The target is the ribonuclease P protein component from the Patescibacteria group.

Target sequence: MLAKNNRLRLKKEYDQVFKKGQRYSSPFFNLVIHHLVDSKNRFGIIISTNISKKATVRNLLKRRIRAIIKKHLSEFKDGFDIVIIAKISSVLLSYSELEQELVSLFYKSHILKNKE

Starting nanobody, numbered sequentially along its chain: QVKLEESGGGLVQAGRSLRLSCAASEHTGILDYMGWFRQAPGKERESVAVISYDGSSISYADSVKGRFTISRDNAKKTLYLQMNSLKPEDTAVYYCAAVESRPRGSSSWGQGTQVTVSS

A model of the two together, with the target as the first chain:
């Protein structure tokens, strides 16, 4: 489970990311990233009702994304507020496909540590 | 587990149209979402279009918006993709995908149908 201090919680925090953050996109997700100084990474996940009217579908997708973030948490650079916005196409992905697509987008956005 | 069978692929001249079909069978629940993906040689798979059971949520890739139309006939358990104004860049294997309500969150893919667009 992703720790509370690694979660964006307040509307104000989300608003700062949208206002100041850099945007990245894939067929499955939009990513908005705001660099902060001397902070732990904080993640926000947005899954709109347009993706599914069923809360159980939305909650499962959110839980899977959180699990993926937790699995890879040590691989991130520090100091980012990160908002992940699911597109409707993400509902068609298995867990392993979801992980592959998210990690690829994290890499593309330059928030993962370099591995040599 | 749901079985998905694509049809309607082929060779077609640029500017022409094709209609893809995907027949679904052996599912125990409602197919909450269905969609089309495609993969060209040497490229990663990409989403083309996705539609919800009742049609209230539809999404298209930017590259196909305005040219492709996704639809589904729930009585016939069939998904469609109308592809108009085809371009050589649309050449790919097209895959049907679905997420079944039972078992929950289970996704399935078809075997794919080849679409080749000649200039």

All structures and binding effects here are computed predictions, not laboratory measurements.

Problem: Trial 1 puts Ser57→Asp into the nanobody's CDR2. What's the call: keep, cut, or indifferent?

Solution: Keep; predicted binding improves. Ser57 hydrogen-bonds to the backbone of target Asn50. Asp57 instead hydrogen-bonds to target Ser52 and the Lys53 backbone, and rests against Ser52 and Lys54. A negative charge probably suits this lysine-rich loop. The variant becomes the template, the best design so far, on which further substitutions are made.

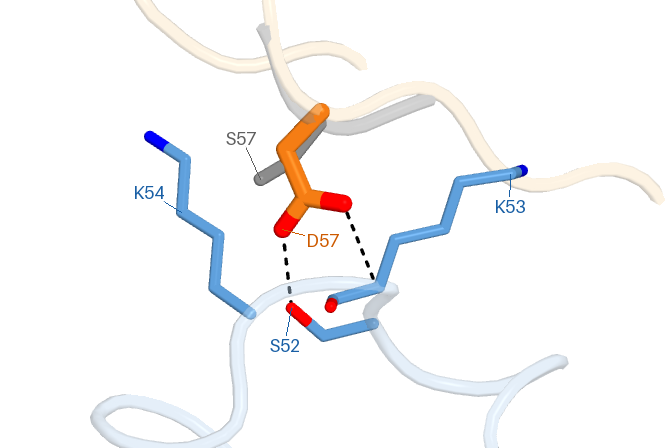
Ser57→Asp beside target Ser52, Lys53 and Lys54, with the old side chain gray, the new one orange and the target blue. These views use one predicted model apiece and draw its polar contacts as dashes; some don't hold up in repeat predictions, and the text doesn't count them.

Problem: Can the Tyr33→Trp/Ser56→Thr variant out-bind the template?

Solution: No, it is predicted to tie. In CDR1, Trp33 keeps tyrosine's contact with target Val91 and also reaches target Val57. In CDR2, Thr56 preserves serine's hydrogen bond to target Lys54 and adds a backbone hydrogen bond to Lys53. Both substitutions conserve the original chemistry, and the extra contacts bring no clear benefit. The template stays.

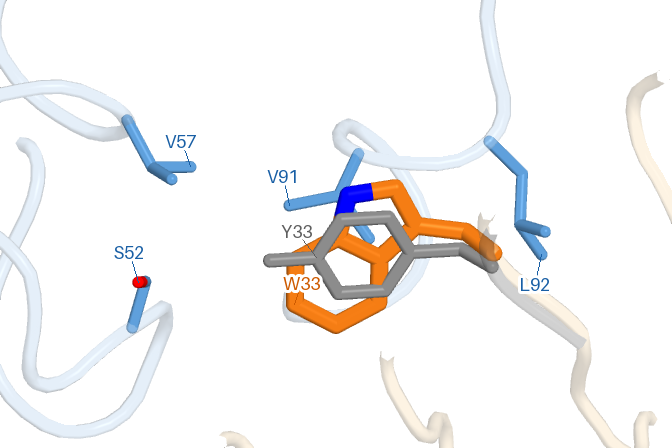
Tyr33→Trp with target Val57, Val91 and Leu92.

Problem: Would Tyr33→Ile/Gly105→Asn make a stronger or a weaker candidate?

Solution: Much weaker, the prediction suggests. In the template, Tyr33 lies against target Val91, while Gly105 in CDR3 only grazes target Ser94. The variant cannot be placed reliably on the target. Losing the aromatic ring or glycine's flexibility could be responsible.

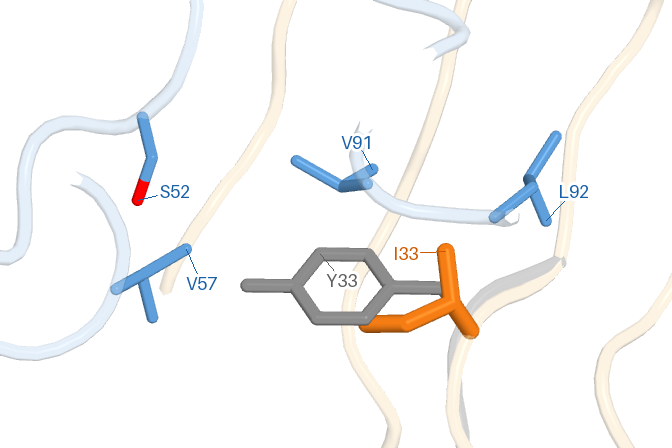
Tyr33→Ile with target Val57, Val91 and Leu92.

Problem: Would Asp57→Asn/Ser59→Val outcompete the template for the target?

Solution: No, it is expected to lose badly. No dependable binding arrangement emerges. Asparagine removes the charge beside target Lys53 and Lys54. Valine removes the hydroxyl from Ser59, a CDR2 residue that hydrogen-bonds to the backbone of target Asn50 and Ile51 and touches Ile88. Either loss might unsettle the loop's grip.

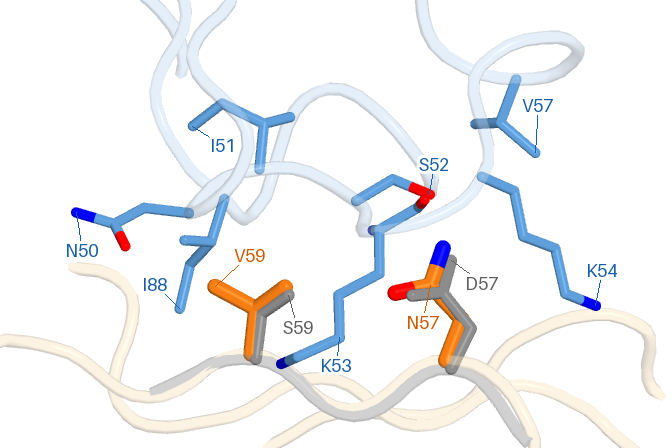
Asp57→Asn/Ser59→Val with target Asn50 through Lys54 and Ile88.

Problem: Keep, cut, or indifferent on Tyr33→Leu/Val50→Ser?

Solution: Cut; computed binding worsens sharply. Tyr33 and the CDR2 residue Val50 both lean on target Val91, and Val50 also meets Leu92. Trading a ring for leucine and a hydrophobic group for a hydroxyl plausibly leaves this greasy patch poorly covered, though the variant's position is too uncertain to tell.

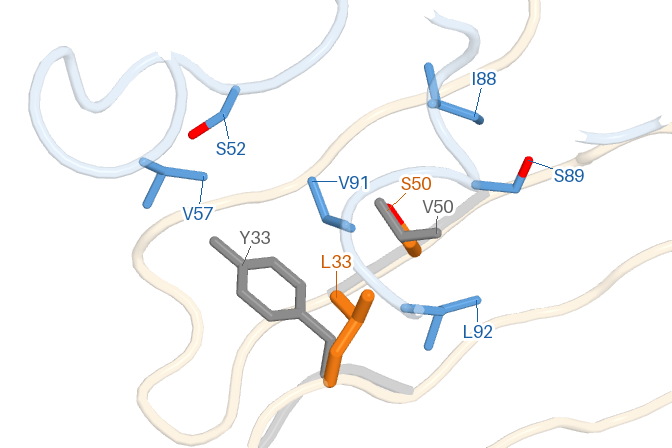
Tyr33→Leu/Val50→Ser facing target Ile88, Val91 and Leu92.

Problem: Can Ser52→Gly/Ser106→Thr in the nanobody out-bind the template?

Solution: No, the prediction is about level. Binder Ser52 in CDR2 only brushes target Lys54, and glycine makes no lasting contact. In CDR3, threonine skims target Ser94 just as serine does. Elsewhere, binder Ser107 gains a hydrogen bond to the target's Leu92 backbone while binder Ser56 loses its bond to Lys54, perhaps an even trade. The template is unchanged.

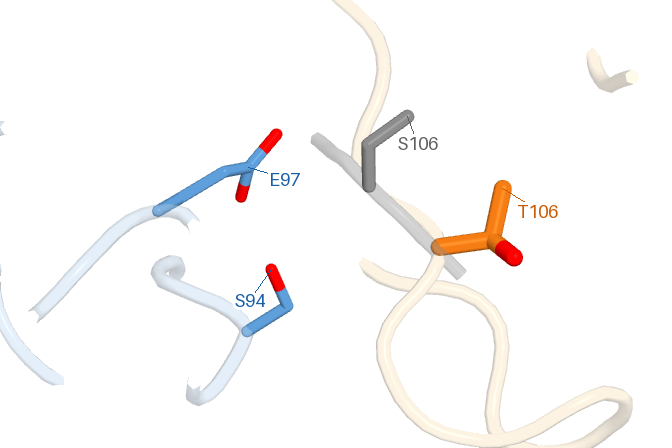
Ser106→Thr near target Ser94 and Glu97.

Problem: Is Tyr33→Phe/Ser107→Ala a stronger or a weaker candidate?

Solution: Weaker, by prediction. Each substitution deletes a hydroxyl. Phenylalanine retains the ring that meets target Val91, but alanine's side chain cannot replace the hydrogen bond from Ser107 in CDR3 to target Glu97. The modelled placement is unreliable, so the cause remains open.

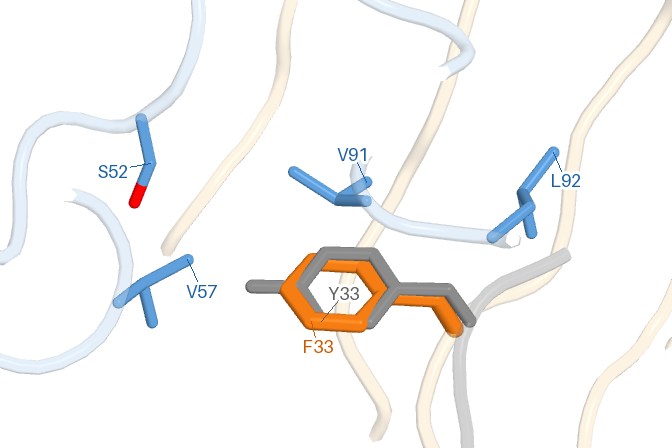
Tyr33→Phe with target Val57, Val91 and Leu92.

Problem: Would Ser56→Asn/Ser59→Val beat the template to the target?

Solution: No, it is predicted to trail far behind. Both serines hydrogen-bond to the same target stretch, Ser56 to Lys54 and Ser59 to the Asn50 and Ile51 backbone. The variant finds no convincing fit. Val59 appears in trial 4 too, making it a suspect, although it is never tested alone.

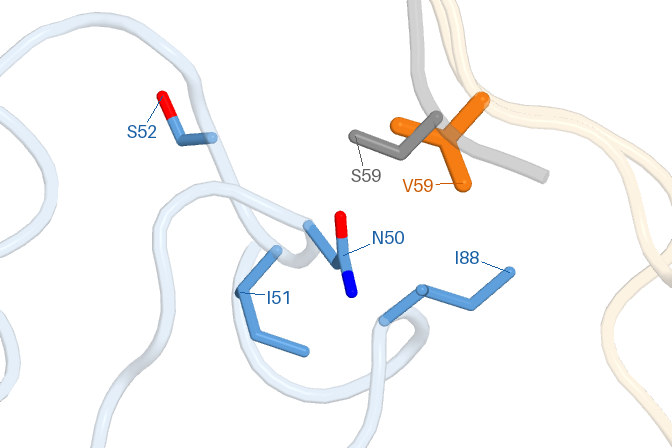
Ser59→Val with target Asn50, Ile51 and Ile88.

Problem: What's the call on Tyr33→Lys/Gly105→Pro: keep, cut, or indifferent?

Solution: Cut; expected binding drops steeply. Lysine puts a charge where a ring meets hydrophobic target Val91, and proline stiffens CDR3 where glycine lightly touches target Ser94. Either could be disruptive, and there is no trustworthy complex to inspect.

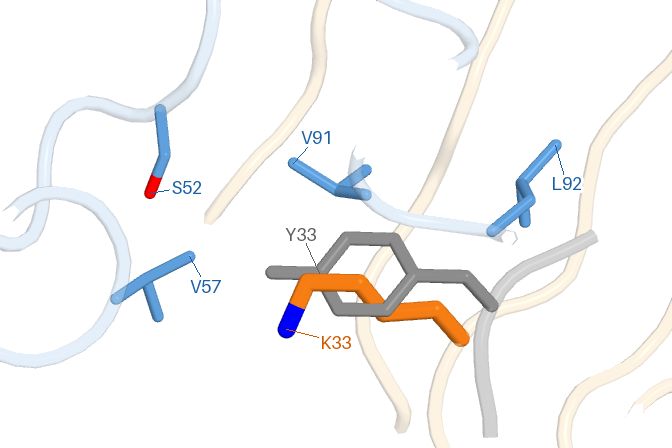
Tyr33→Lys with target Val57, Val91 and Leu92.

Problem: Can the CDR3 variant Ala98→Leu/Arg104→Leu out-bind the template?

Solution: No, it falls short in the prediction. Ala98 has only a glancing contact with target Leu92, and Arg104 sits near the like-charged target Arg64. Neither leucine engages the target consistently, although binder Ser107 picks up a hydrogen bond to the Leu92 backbone. Removing a repulsion ought to help, so the contacts don't explain the decline.

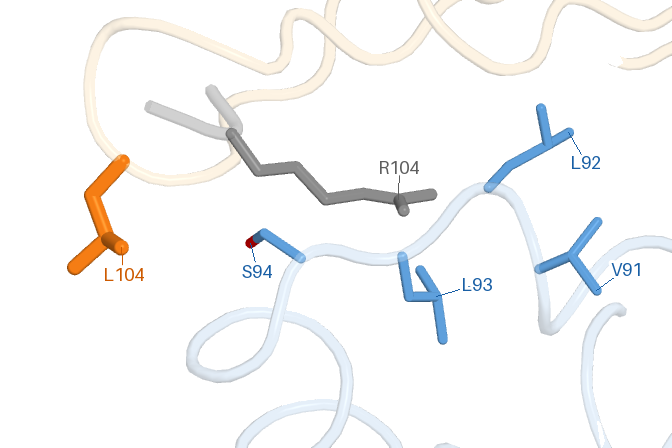
Arg104→Leu near target Val91 through Ser94.

Problem: Would Tyr33→Phe/Ser107→Gln be stronger or weaker?

Solution: Weaker, the calculation indicates, and its position on the target is uncertain. Glutamine could in principle inherit Ser107's hydrogen bond to target Glu97, but it is longer and may fit poorly. This trial and trial 7 both introduce Phe33 and remove Ser107, so they cannot separate those effects.

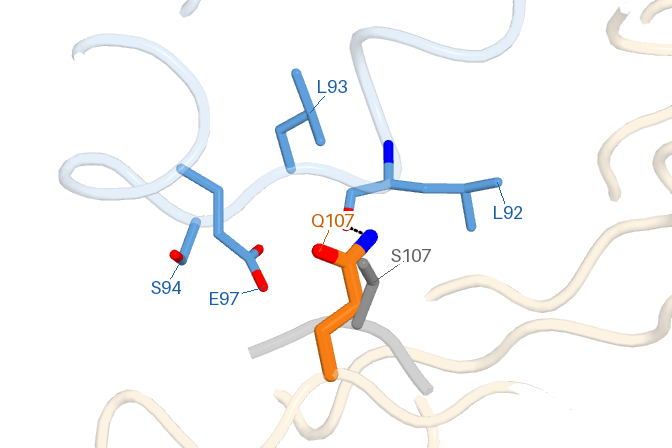
Ser107→Gln near target Leu92, Ser94 and Glu97.

Problem: Would Ser59→Lys/Arg104→Leu outcompete the template?

Solution: No, it is expected to lose by a wide margin, with no credible docking arrangement. Leucine again removes the charge near target Arg64. Lysine replaces a compact partner for the target's Asn50 and Ile51 backbone with a long, positive chain. Since the other Leu104 variant suffers less, Lys59 may add damage.

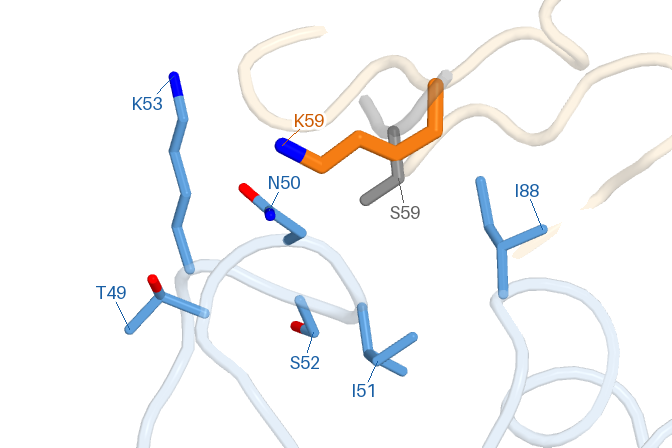
Ser59→Lys with target Asn50, Ile51, Lys53 and Ile88.

Problem: Keep, cut, or indifferent on Ser59→Thr/Ser106→Tyr?

Solution: Cut; predicted binding is far worse, and the variant has no well-defined placement. Threonine keeps a hydroxyl, but its extra methyl might crowd the approach to target Asn50 and Ile51. Alternatively, tyrosine may be too bulky where Ser106 just reaches target Ser94.

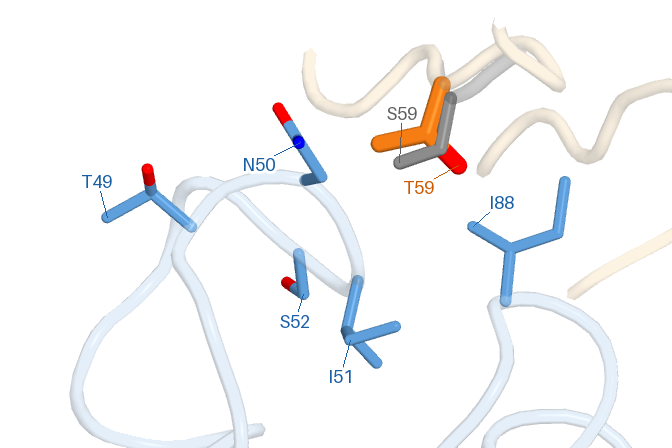
Ser59→Thr with target Asn50, Ile51 and Ile88.

Problem: Can Gly35→Ala/Ser106→Ile out-bind the template?

Solution: Yes, it is predicted to. Gly35 in CDR1 hardly reaches target Leu92, whereas alanine's methyl sits against it. Ile106 exchanges serine's faint contact with target Ser94 for packing against Phe28 and Leu92, plus a backbone hydrogen bond to Glu97. Binder Tyr33 now meets Leu92 as well.

There are costs: binder Val50 loses target Val91, Ser107 loses its bond to Glu97, and framework Trp109 leaves Phe28. Enclosing Leu92 more fully seems to outweigh them, though neither substitution can take sole credit. Both enter the template.

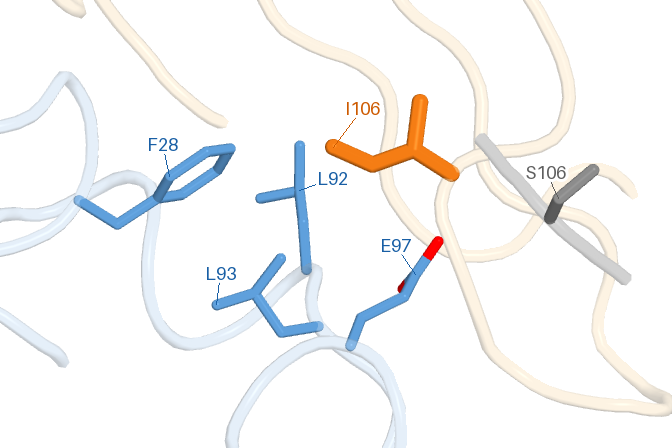
Ser106→Ile with target Phe28, Leu92, Leu93 and Glu97.

Problem: Would Val50→Phe/Arg104→Trp give a stronger or a weaker candidate?

Solution: Far weaker, as modelled. Phe50 keeps valine's contacts with target Ile88 and Leu92 and adds Ile51 and Val91. Arg104 now hydrogen-bonds to the target's Val91 backbone, and tryptophan bonds to the Leu92 and Leu93 backbone instead. These contacts don't account for the drop; the large rings may strain the fit.

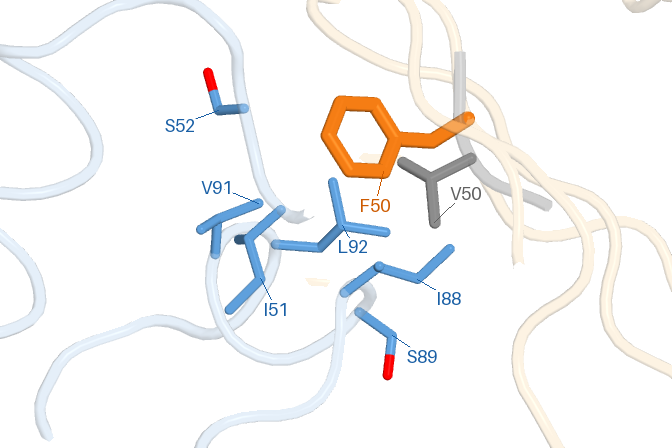
Val50→Phe among target Ile51, Ile88, Val91 and Leu92.

Problem: Would Tyr33→Phe/Val50→Tyr outcompete the template?

Solution: No, it is predicted to lose heavily. Phe33 holds target Leu92 but lets go of Val91. Tyr50 keeps Leu92, gives up Ile88, and gains Val91 and a hydrogen bond to the target's Ile51 backbone. A ring at position 50 may intrude on the space used by position 33.

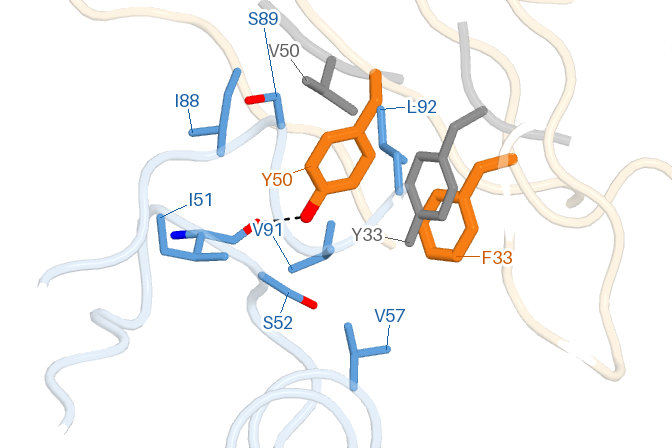
Tyr33→Phe/Val50→Tyr with target Ile51, Ile88, Val91 and Leu92.

Problem: What's the call on Gly29→Val/Val99→Ala: keep, cut, or indifferent?

Solution: Keep; computed binding improves. Position 29 in CDR1 has no persistent target contact before or after, and Ala99 in CDR3 sits against target Leu92 as valine does. Binder Phe37 even loses Leu92, and Arg104 loses its bond to the Val91 backbone. The contacts leave the gain unexplained, though a change in loop shape is possible. The template takes both substitutions.

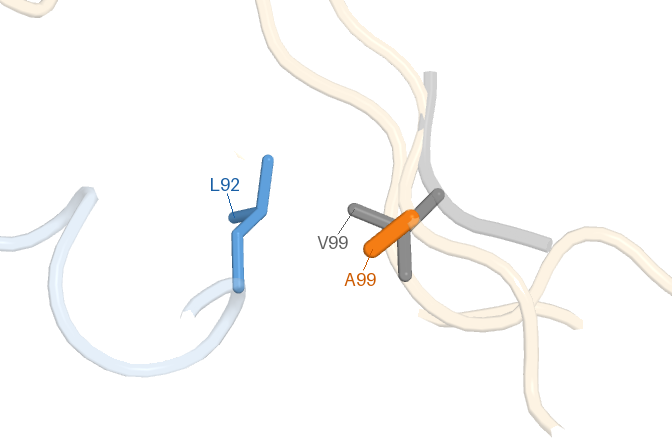
Val99→Ala beside target Leu92.

Problem: Can Tyr33→Arg/Ser59→Arg out-bind the template?

Solution: No, it falls far short in the prediction. Arg33 preserves the contacts with target Val91 and Leu92. Arg59 hydrogen-bonds to the backbone of target Thr49 and Asn50, rather than Asn50 and Ile51, and stretches along Asn50 through Lys53 while still touching Ile88. Meanwhile, binder Asp57 stops packing against Lys54. Added positive charge beside a hydrophobic patch and a lysine-rich loop may cost more than the broader contact earns.

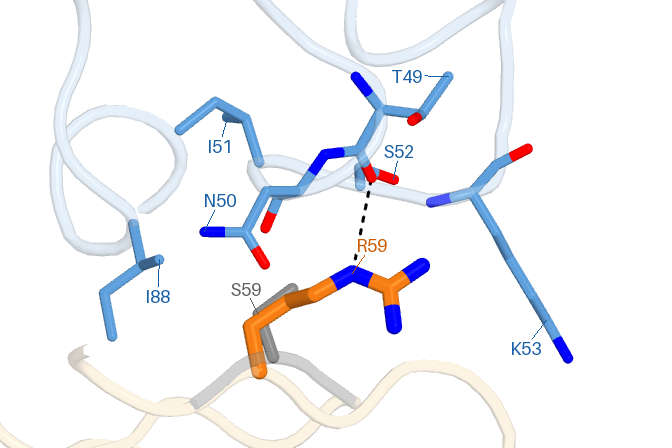
Ser59→Arg with target Thr49 through Lys53 and Ile88.

Problem: Would Val50→Phe/Asp57→Gln be stronger or weaker?

Solution: Much weaker, the prediction says. Phe50 keeps target Ile88 but swaps Leu92 for Val91, which binder Tyr33 loses. Gln57 still touches target Lys54 but lacks aspartate's charge and its hydrogen bonds to Ser52 and the Lys53 backbone. Binder Ser56 also loses its bond to Lys54. A new hydrogen bond from binder Asp62 to target Asn50 apparently cannot offset the disturbance at both sites.

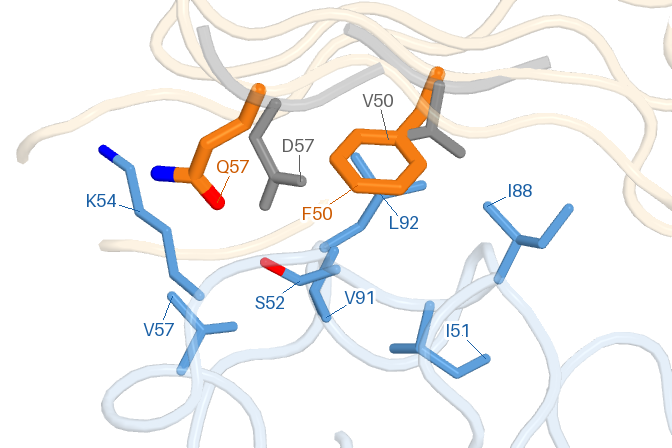
Val50→Phe/Asp57→Gln with target Ser52, Lys54, Ile88, Val91 and Leu92.

The best design overall comes from trial 17 and carries Gly29→Val/Gly35→Ala/Ser57→Asp/Val99→Ala/Ser106→Ile. It is predicted to bind far better than the starting nanobody, with moderate confidence in the modelled interface.

Final sequence: QVKLEESGGGLVQAGRSLRLSCAASEHTVILDYMAWFRQAPGKERESVAVISYDGSDISYADSVKGRFTISRDNAKKTLYLQMNSLKPEDTAVYYCAAAESRPRGISSWGQGTQVTVSS

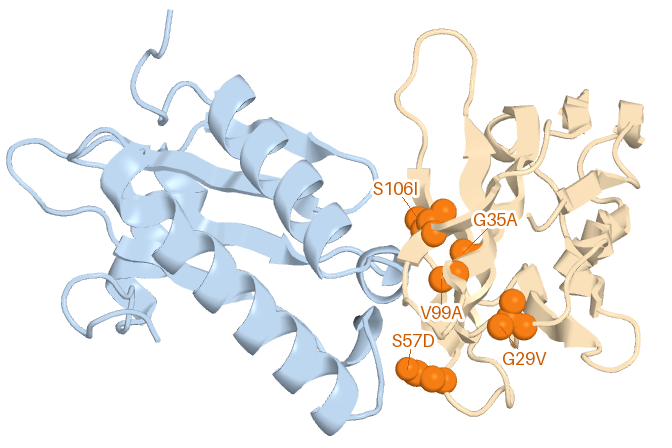
The final complex, with the target pale blue, the nanobody pale orange and the side chains that differ from the start as orange spheres.

So what does this target want? The predictions favor a snug hydrophobic cover for target Leu92, supplied by binder Tyr33, Ala35, Val50, Ala99 and Ile106. Position 33 appears to prefer tyrosine, with tryptophan tolerated, while positions 35, 50 and 99 suit small nonpolar side chains. Ile106 extends the cover to target Phe28 and Leu93, and its backbone bonds to Glu97. The framework contributes too: Phe37 meets target Pro27, Phe28 and Ser89, Ser47 touches Ile88, and Glu44 hydrogen-bonds to Ser25 and the Ser26 backbone.

Along target Asn50 through Lys54, the predictions favor short polar side chains in CDR2: a hydroxyl at 56, aspartate at 57 and serine at 59. Asp57 has the cleanest support, being the only substitution tested alone.

The remaining lessons rest on paired substitutions and are less certain. The predictions argue against rings or serine at binder position 50, aliphatic or positive residues or phenylalanine at 33, neutral amides at 57, and every replacement tried for Ser59. They also discourage adding bulk merely to touch more of the target.